A minibinder against a PIN domain protein

The starting design was a 67-residue helical minibinder that laid its first two helices against a largely helical patch on a PIN domain-containing protein from Pseudomonadota. Every structure and outcome described here came from computation, with nothing measured at the bench.

Target sequence: MKFNPSHAVVDADVARASGGSDHPISKSSREVLLGIKNCNIEVVFCPILLSEWKKHKSLFATQWLSSMVAKKKFRVIPSNAITTHEIEKAGLSEVDKGVALKDAHVVDIALSTGNFIASNDKTARSVFSNIANVSPLLQDLIWIVPSEDSEKLIAVFSEGGYTPKSWLIRAA

Starting design: MTYREAGLTKEQVVNRAARYARRTGDRALLDELADALLFAPPEEKQRVLNEGFAELRRRERELRARQ

The binder's first helix ran along target Leu59, Gln63, Ser66, Ser67 and Ala70. Its second helix met target Leu59 and Thr62 near one end, and target Leu50, Lys54, Leu65, Val69 and Phe74 near the other. Replacements were always made in the binder, and each variant was built on and compared with the reference, the best design up to that point.

The first variant had alanine in place of Glu11 and valine in place of Leu30. The glutamate had hydrogen-bonded to target Ser67 and rested against Ala70, while the leucine had lain on target Leu59 and Thr62. Predicted binding was essentially unchanged, and the starting design remained the reference. Both smaller side chains only grazed the target, which suggested that neither original was indispensable in this setting.

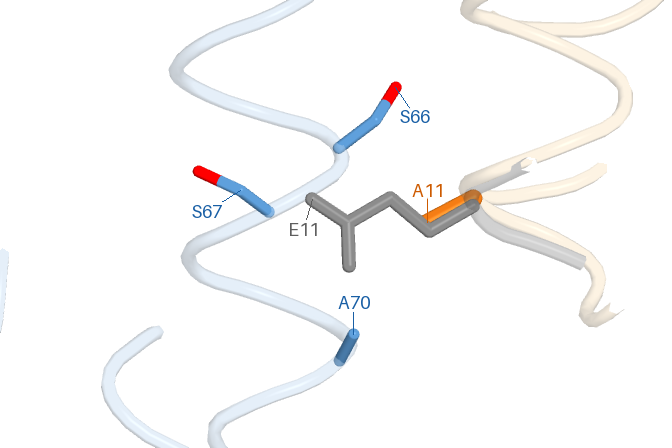
Alanine in place of Glu11 near target Ser66, Ser67 and Ala70, with the old side chain gray, the new one orange and target residues blue. Each close-up shows one of several predicted models, with close polar atoms joined by dashes; only those that persist from model to model count as bonds in the text.

Next came aspartate in place of Asn15, a hydrogen-bond partner of target Gln63, and glutamate in place of Asp35, which had a salt bridge to target Lys54. The modelled interface improved, and this became the reference. Both interactions survived, and binder Val14 now reached Gln63. Binder Glu11 traded target Ser67 and Ala70 for a salt bridge to Lys37 and contact with Lys71. Added negative charge and a longer acid plausibly suited this lysine-rich surface, though the two effects could not be separated.

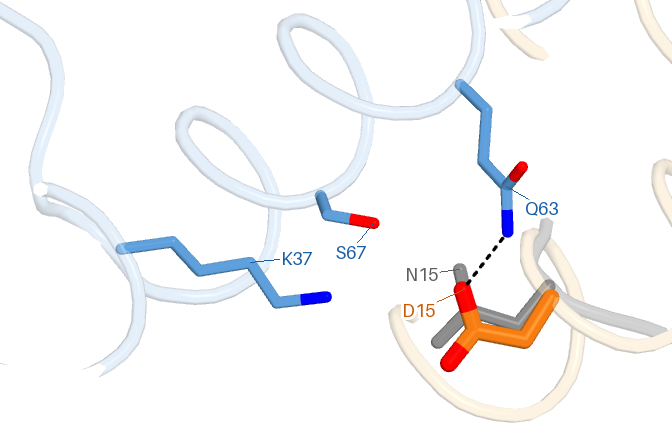
Aspartate in place of Asn15, with target Lys37, Gln63 and Ser67 and the old binder laid onto the new pose.

Arginine in place of Lys10, which had brushed target Ala70, was paired with glutamine in place of Leu38, which had nestled against target Leu65, Val69 and Phe74. The result was a large predicted loss, with no reliable placement of the binder. A polar amide on that hydrophobic patch seemed the likelier cause.

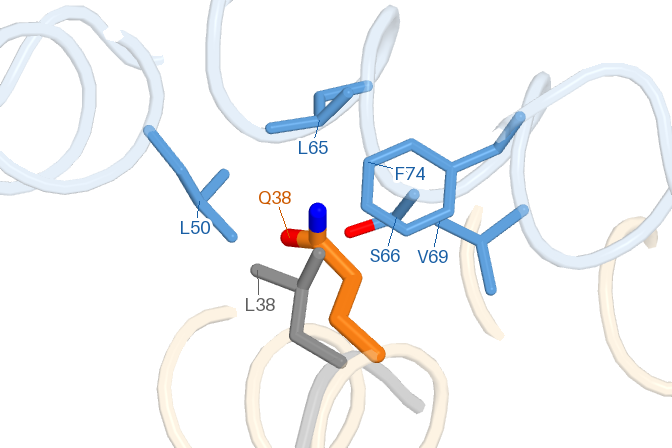
Glutamine in place of Leu38, laid onto the earlier pose beside target Leu50, Leu65, Val69 and Phe74.

Another variant carried alanine in place of Leu30 and lysine in place of Ala34. The leucine had covered target Leu59 and Thr62, and the alanine had lightly touched Thr62 and Ser66. It ranked far worse, and its binding mode was uncertain. Lysine may have been too long for the gap between the helices, while alanine at position 30 offered little packing surface.

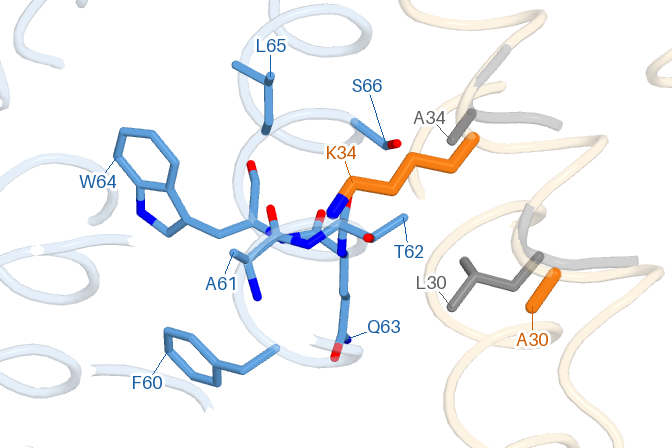
Alanine in place of Leu30 and lysine in place of Ala34, laid onto the earlier pose along target Phe60 to Ser66.

Tryptophan was then tried in place of both Arg22 and Arg27. These arginines had leaned on target Leu59, the former hydrogen-bonding to target Gln63 and the latter to Thr62 and the Lys57 backbone. Computed binding went down sharply, and no convincing complex emerged. Rigid rings probably could not copy arginine's combination of a flexible stem for packing and a polar tip for hydrogen bonds.

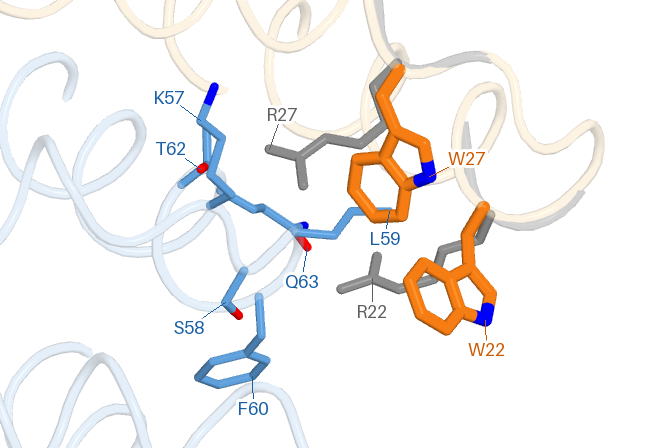
Tryptophan in place of Arg22 and Arg27, laid onto the earlier pose near target Lys57, Leu59, Thr62 and Gln63.

Arginine in place of Ala18, which had sat against target Gln63, came with serine in place of Leu37, which had rested on target Ser66. This variant was predicted to bind much worse and could not be positioned with confidence. Crowding at position 18 or lost hydrophobic bulk at position 37 could each have been responsible.

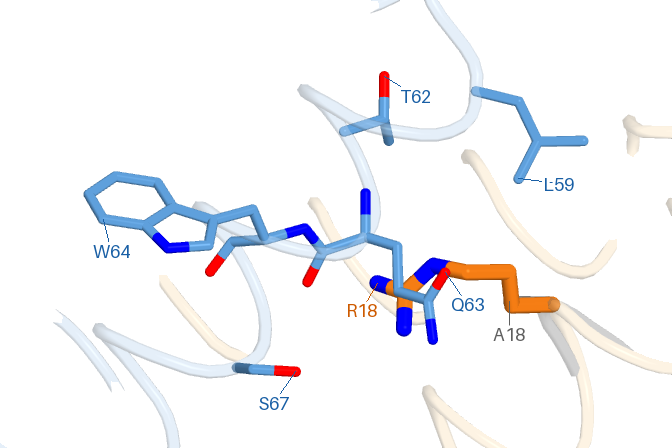
Arginine in place of Ala18, laid onto the earlier pose near target Leu59, Thr62, Gln63 and Ser67.

The next pair was glutamine in place of Val14, which had contacted target Gln63 and Ser66, and tyrosine in place of Glu35, the partner of target Lys54. The modelled interface deteriorated badly. The binder adopted a different pose, with Gln14 on target Pro47 and Tyr35 just reaching target Val69. Losing both a compact contact and a salt bridge may have undone the original fit.

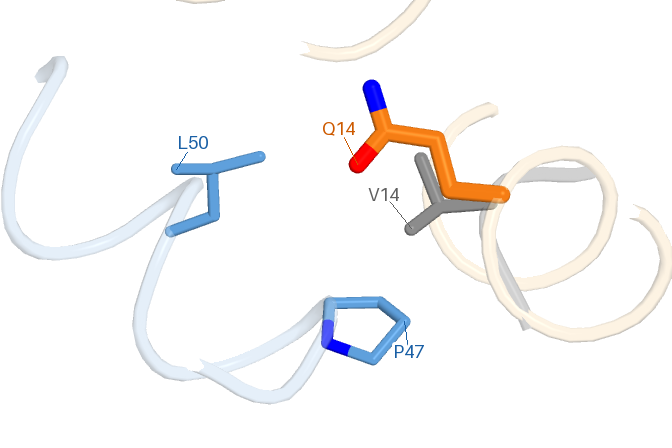
Glutamine in place of Val14, with target Pro47 and Leu50 and the old binder laid onto the new pose.

Glutamine in place of Val14 was also combined with leucine in place of Arg22, removing side chains that had touched target Gln63, Ser66 and Leu59. The variant ranked about level with the reference, which was kept. The pose again differed, with Gln14 on target Pro47 and Leu22 on target Pro78. Glutamine was common to both relocations and may have prompted them, so the tie said little about tolerance at the original site.

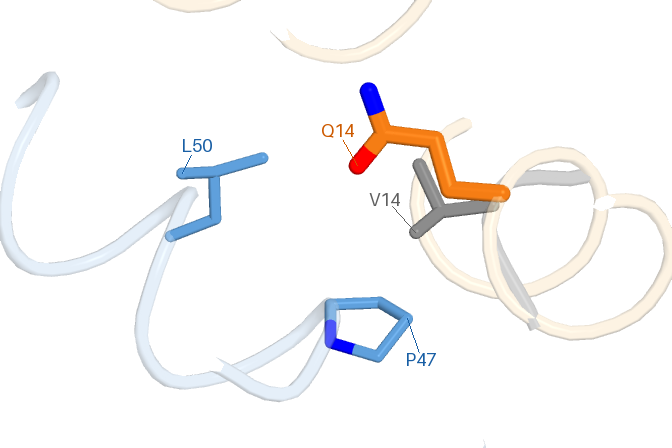
Glutamine in place of Val14 in this variant, with target Pro47 and Leu50 and the old binder laid onto the new pose.

Arginine in place of Lys10 was next paired with serine in place of Ala34. The old residues had made only glancing contact, the lysine with target Ala70 and the alanine with Thr62 and Ser66. A predicted gain made this the new reference. Arg10 settled onto Ala70, and Ser34 hydrogen-bonded to Ser66, apparently adding a polar contact with little extra bulk. Either could have helped, and the tolerance of Arg10 pointed further toward Gln38 as the cause of the earlier loss.

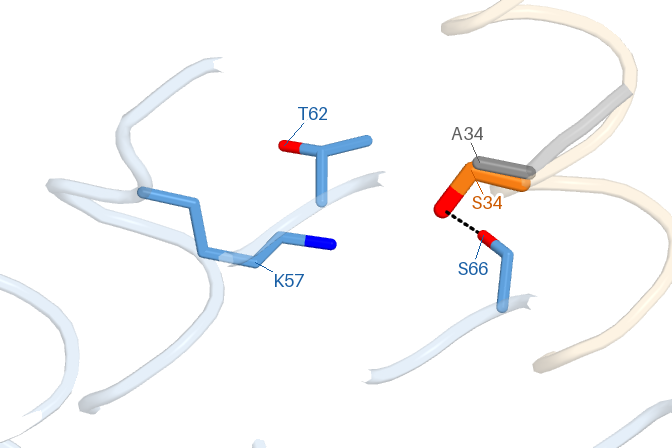
Serine in place of Ala34, with target Lys57, Thr62 and Ser66.

A further variant had aspartate in place of Glu35, the acid paired with target Lys54, and threonine in place of Leu38, which had lain on target Leu65, Val69 and Phe74. It ranked much worse. Asp35 kept the salt bridge, Thr38 touched target Leu50 and Phe74, and binder Glu11 left target Lys71 for a hydrogen bond to Ser67. Shortening both side chains may have loosened the fit, but the contacts did not explain so large a drop.

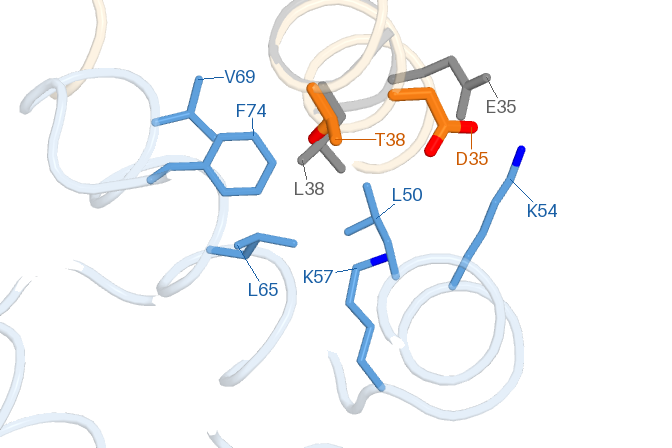
Threonine in place of Leu38 and aspartate in place of Glu35, with target Leu50, Lys54, Leu65, Val69 and Phe74.

Asparagine in place of Asp15 was tested with tyrosine in place of Arg27. The aspartate had hydrogen-bonded to target Gln63 and Ser67, and the arginine had touched target Leu59 and bonded to Thr62. The predicted loss was severe, leaving no trustworthy pose. Since asparagine had been compatible with the starting pose, suspicion fell mainly on the aromatic ring at position 27.

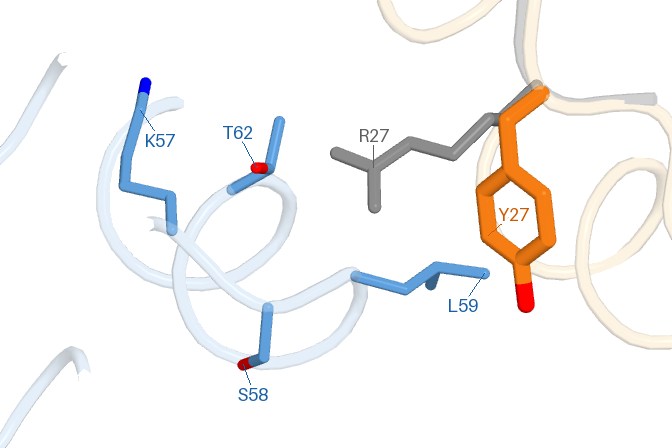
Tyrosine in place of Arg27, laid onto the earlier pose near target Lys57, Ser58, Leu59 and Thr62.

Isoleucine was then put in place of both Arg27, from beside target Leu59 and Thr62, and Leu37, from against target Ser66 and Val69. Computed binding fell steeply, and the binder found no dependable position. Isoleucine could not supply the arginine's hydrogen bond, and its branching near the backbone may also have fitted poorly at position 37.

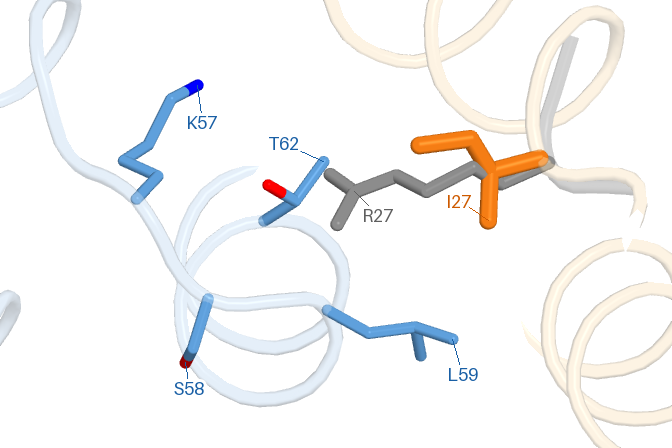
Isoleucine in place of Arg27, laid onto the earlier pose near target Lys57, Ser58, Leu59 and Thr62.

Another variant used lysine in place of both Arg22, which had engaged target Leu59 and Gln63, and Glu35, which had paired with target Lys54. It was predicted to bind worse. Lys22 kept the Leu59 contact without the Gln63 hydrogen bond, Lys35 found no stable partner, and binder Arg27 slipped off Leu59. The missing polar interactions and a positive charge near Lys54 were plausible causes.

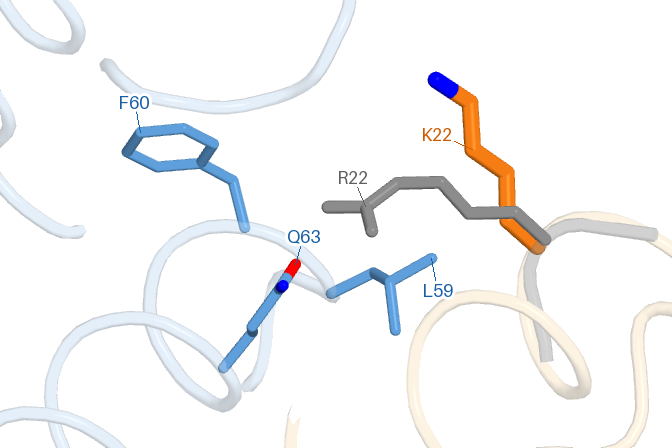
Lysine in place of Arg22, with target Leu59, Phe60 and Gln63.

Isoleucine in place of Ser34, the hydrogen-bond partner of target Ser66, accompanied serine in place of Ala40, a loop residue with no consistent target contact. The variant ranked far worse and gave no credible complex. Together with the lysine tried earlier, this suggested little room at position 34, although an effect on the loop could not be excluded.

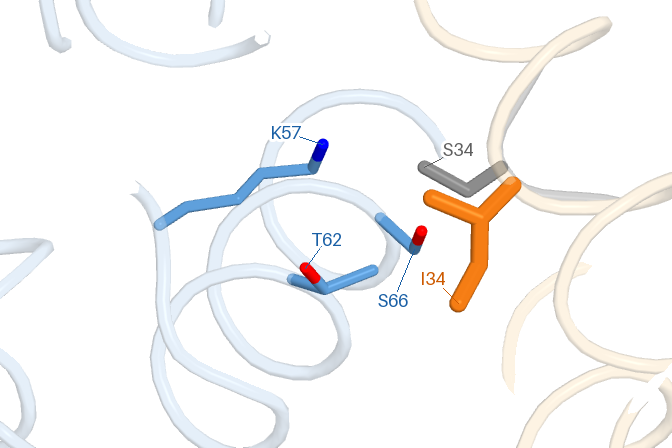
Isoleucine in place of Ser34, laid onto the earlier pose near target Lys57, Thr62 and Ser66.

Threonine in place of Leu38 was next combined with glutamate in place of Phe39. The leucine had contacted target Leu65, Val69 and Phe74, and the phenylalanine target Leu50 and Lys54. Computed binding went up, and this became the reference. Thr38 fitted against Leu50, Leu65 and Phe74, while Glu39 formed a salt bridge with Lys54. Binder Lys45 reached Val69, and binder Arg10 came near the like charge of target Lys72. Threonine had also appeared in a much poorer variant, so its value probably depended on its neighbours, here Glu35 and Glu39.

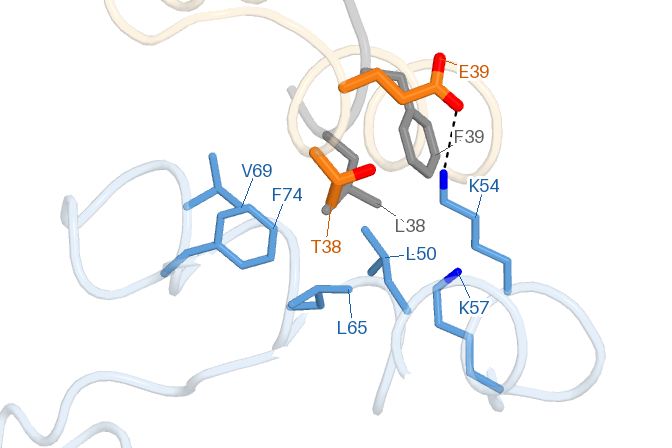
Threonine in place of Leu38 and glutamate in place of Phe39, with target Leu50, Lys54, Leu65, Val69 and Phe74.

Glycine in place of Asp15, which had bonded to target Gln63, was tried with aspartate in place of Glu35, by now only skimming target Lys54. The modelled interface deteriorated greatly. The pose shifted, and neither new residue held a lasting contact. Glycine removed a hydrogen bond and may have destabilized the helix, while the shorter acid could also have contributed.

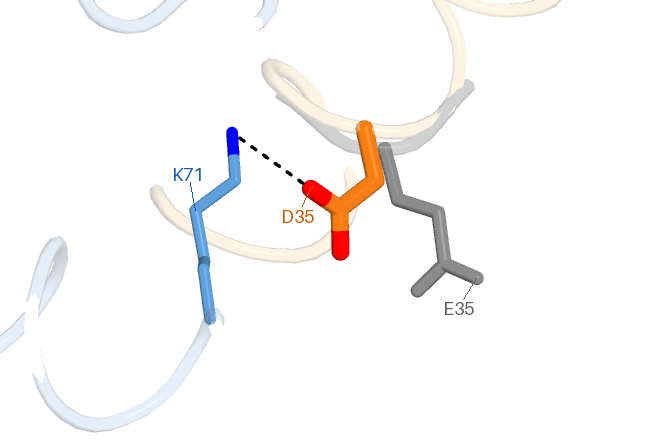
Aspartate in place of Glu35, with target Lys71 and the old binder laid onto the new pose.

Proline in place of Asp15 was paired with leucine in place of Ala18, altering two residues that had met target Gln63. This was predicted to bind far worse, with no well-defined pose. Proline probably disrupted the helix, and leucine, like arginine before it, may have been too large for position 18.

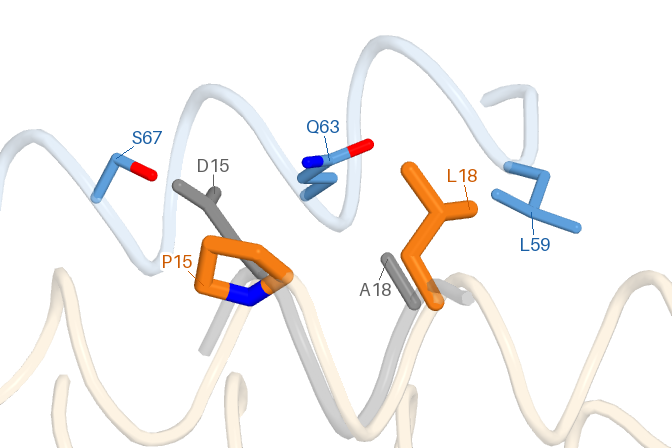
Leucine in place of Ala18 and proline in place of Asp15, laid onto the earlier pose near target Leu59, Gln63 and Ser67.

The best design overall carried Arg10, Asp15, Ser34, Glu35, Thr38 and Glu39. It ranked far better than the start, with a confidently predicted interface.

Final design: MTYREAGLTREQVVDRAARYARRTGDRALLDELSEALTEAPPEEKQRVLNEGFAELRRRERELRARQ

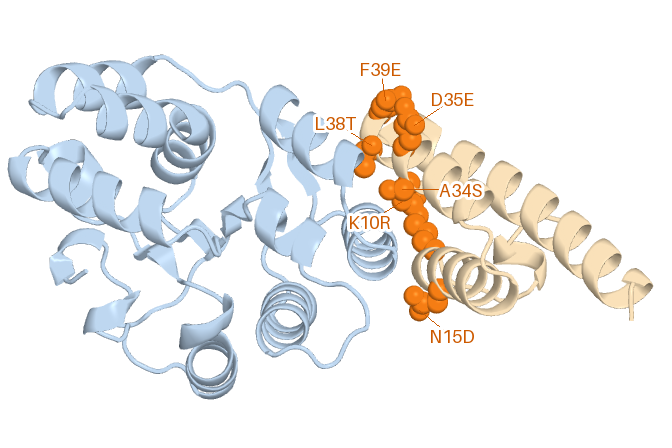
The final complex, with the target pale blue, the binder pale orange and side chains that differ from the start as orange spheres.

Because replacements always came in pairs, the preferences at single positions remained inferences. The predictions favored a binder that gripped the target's Leu59 to Ala70 stretch, with Arg22 and Arg27 both packing on target Leu59 and supplying hydrogen bonds. They favored compact Val14 and Ala18 with an aspartate at position 15 around target Gln63, and a small hydrogen-bonding residue at position 34 facing target Ser66. Binder Leu30 and Leu37 provided hydrophobic cover, while position 38 met target Leu65 and Phe74 with leucine or, alongside Glu39, threonine. Acids suited the flanking lysines, with binder Glu11 toward target Lys37 and glutamates at positions 35 and 39 near target Lys54. The predictions argued against bulk at positions 18 and 34, aromatic or branched residues at 27, glutamine at 38, a positive charge at 35, and glycine or proline at 15.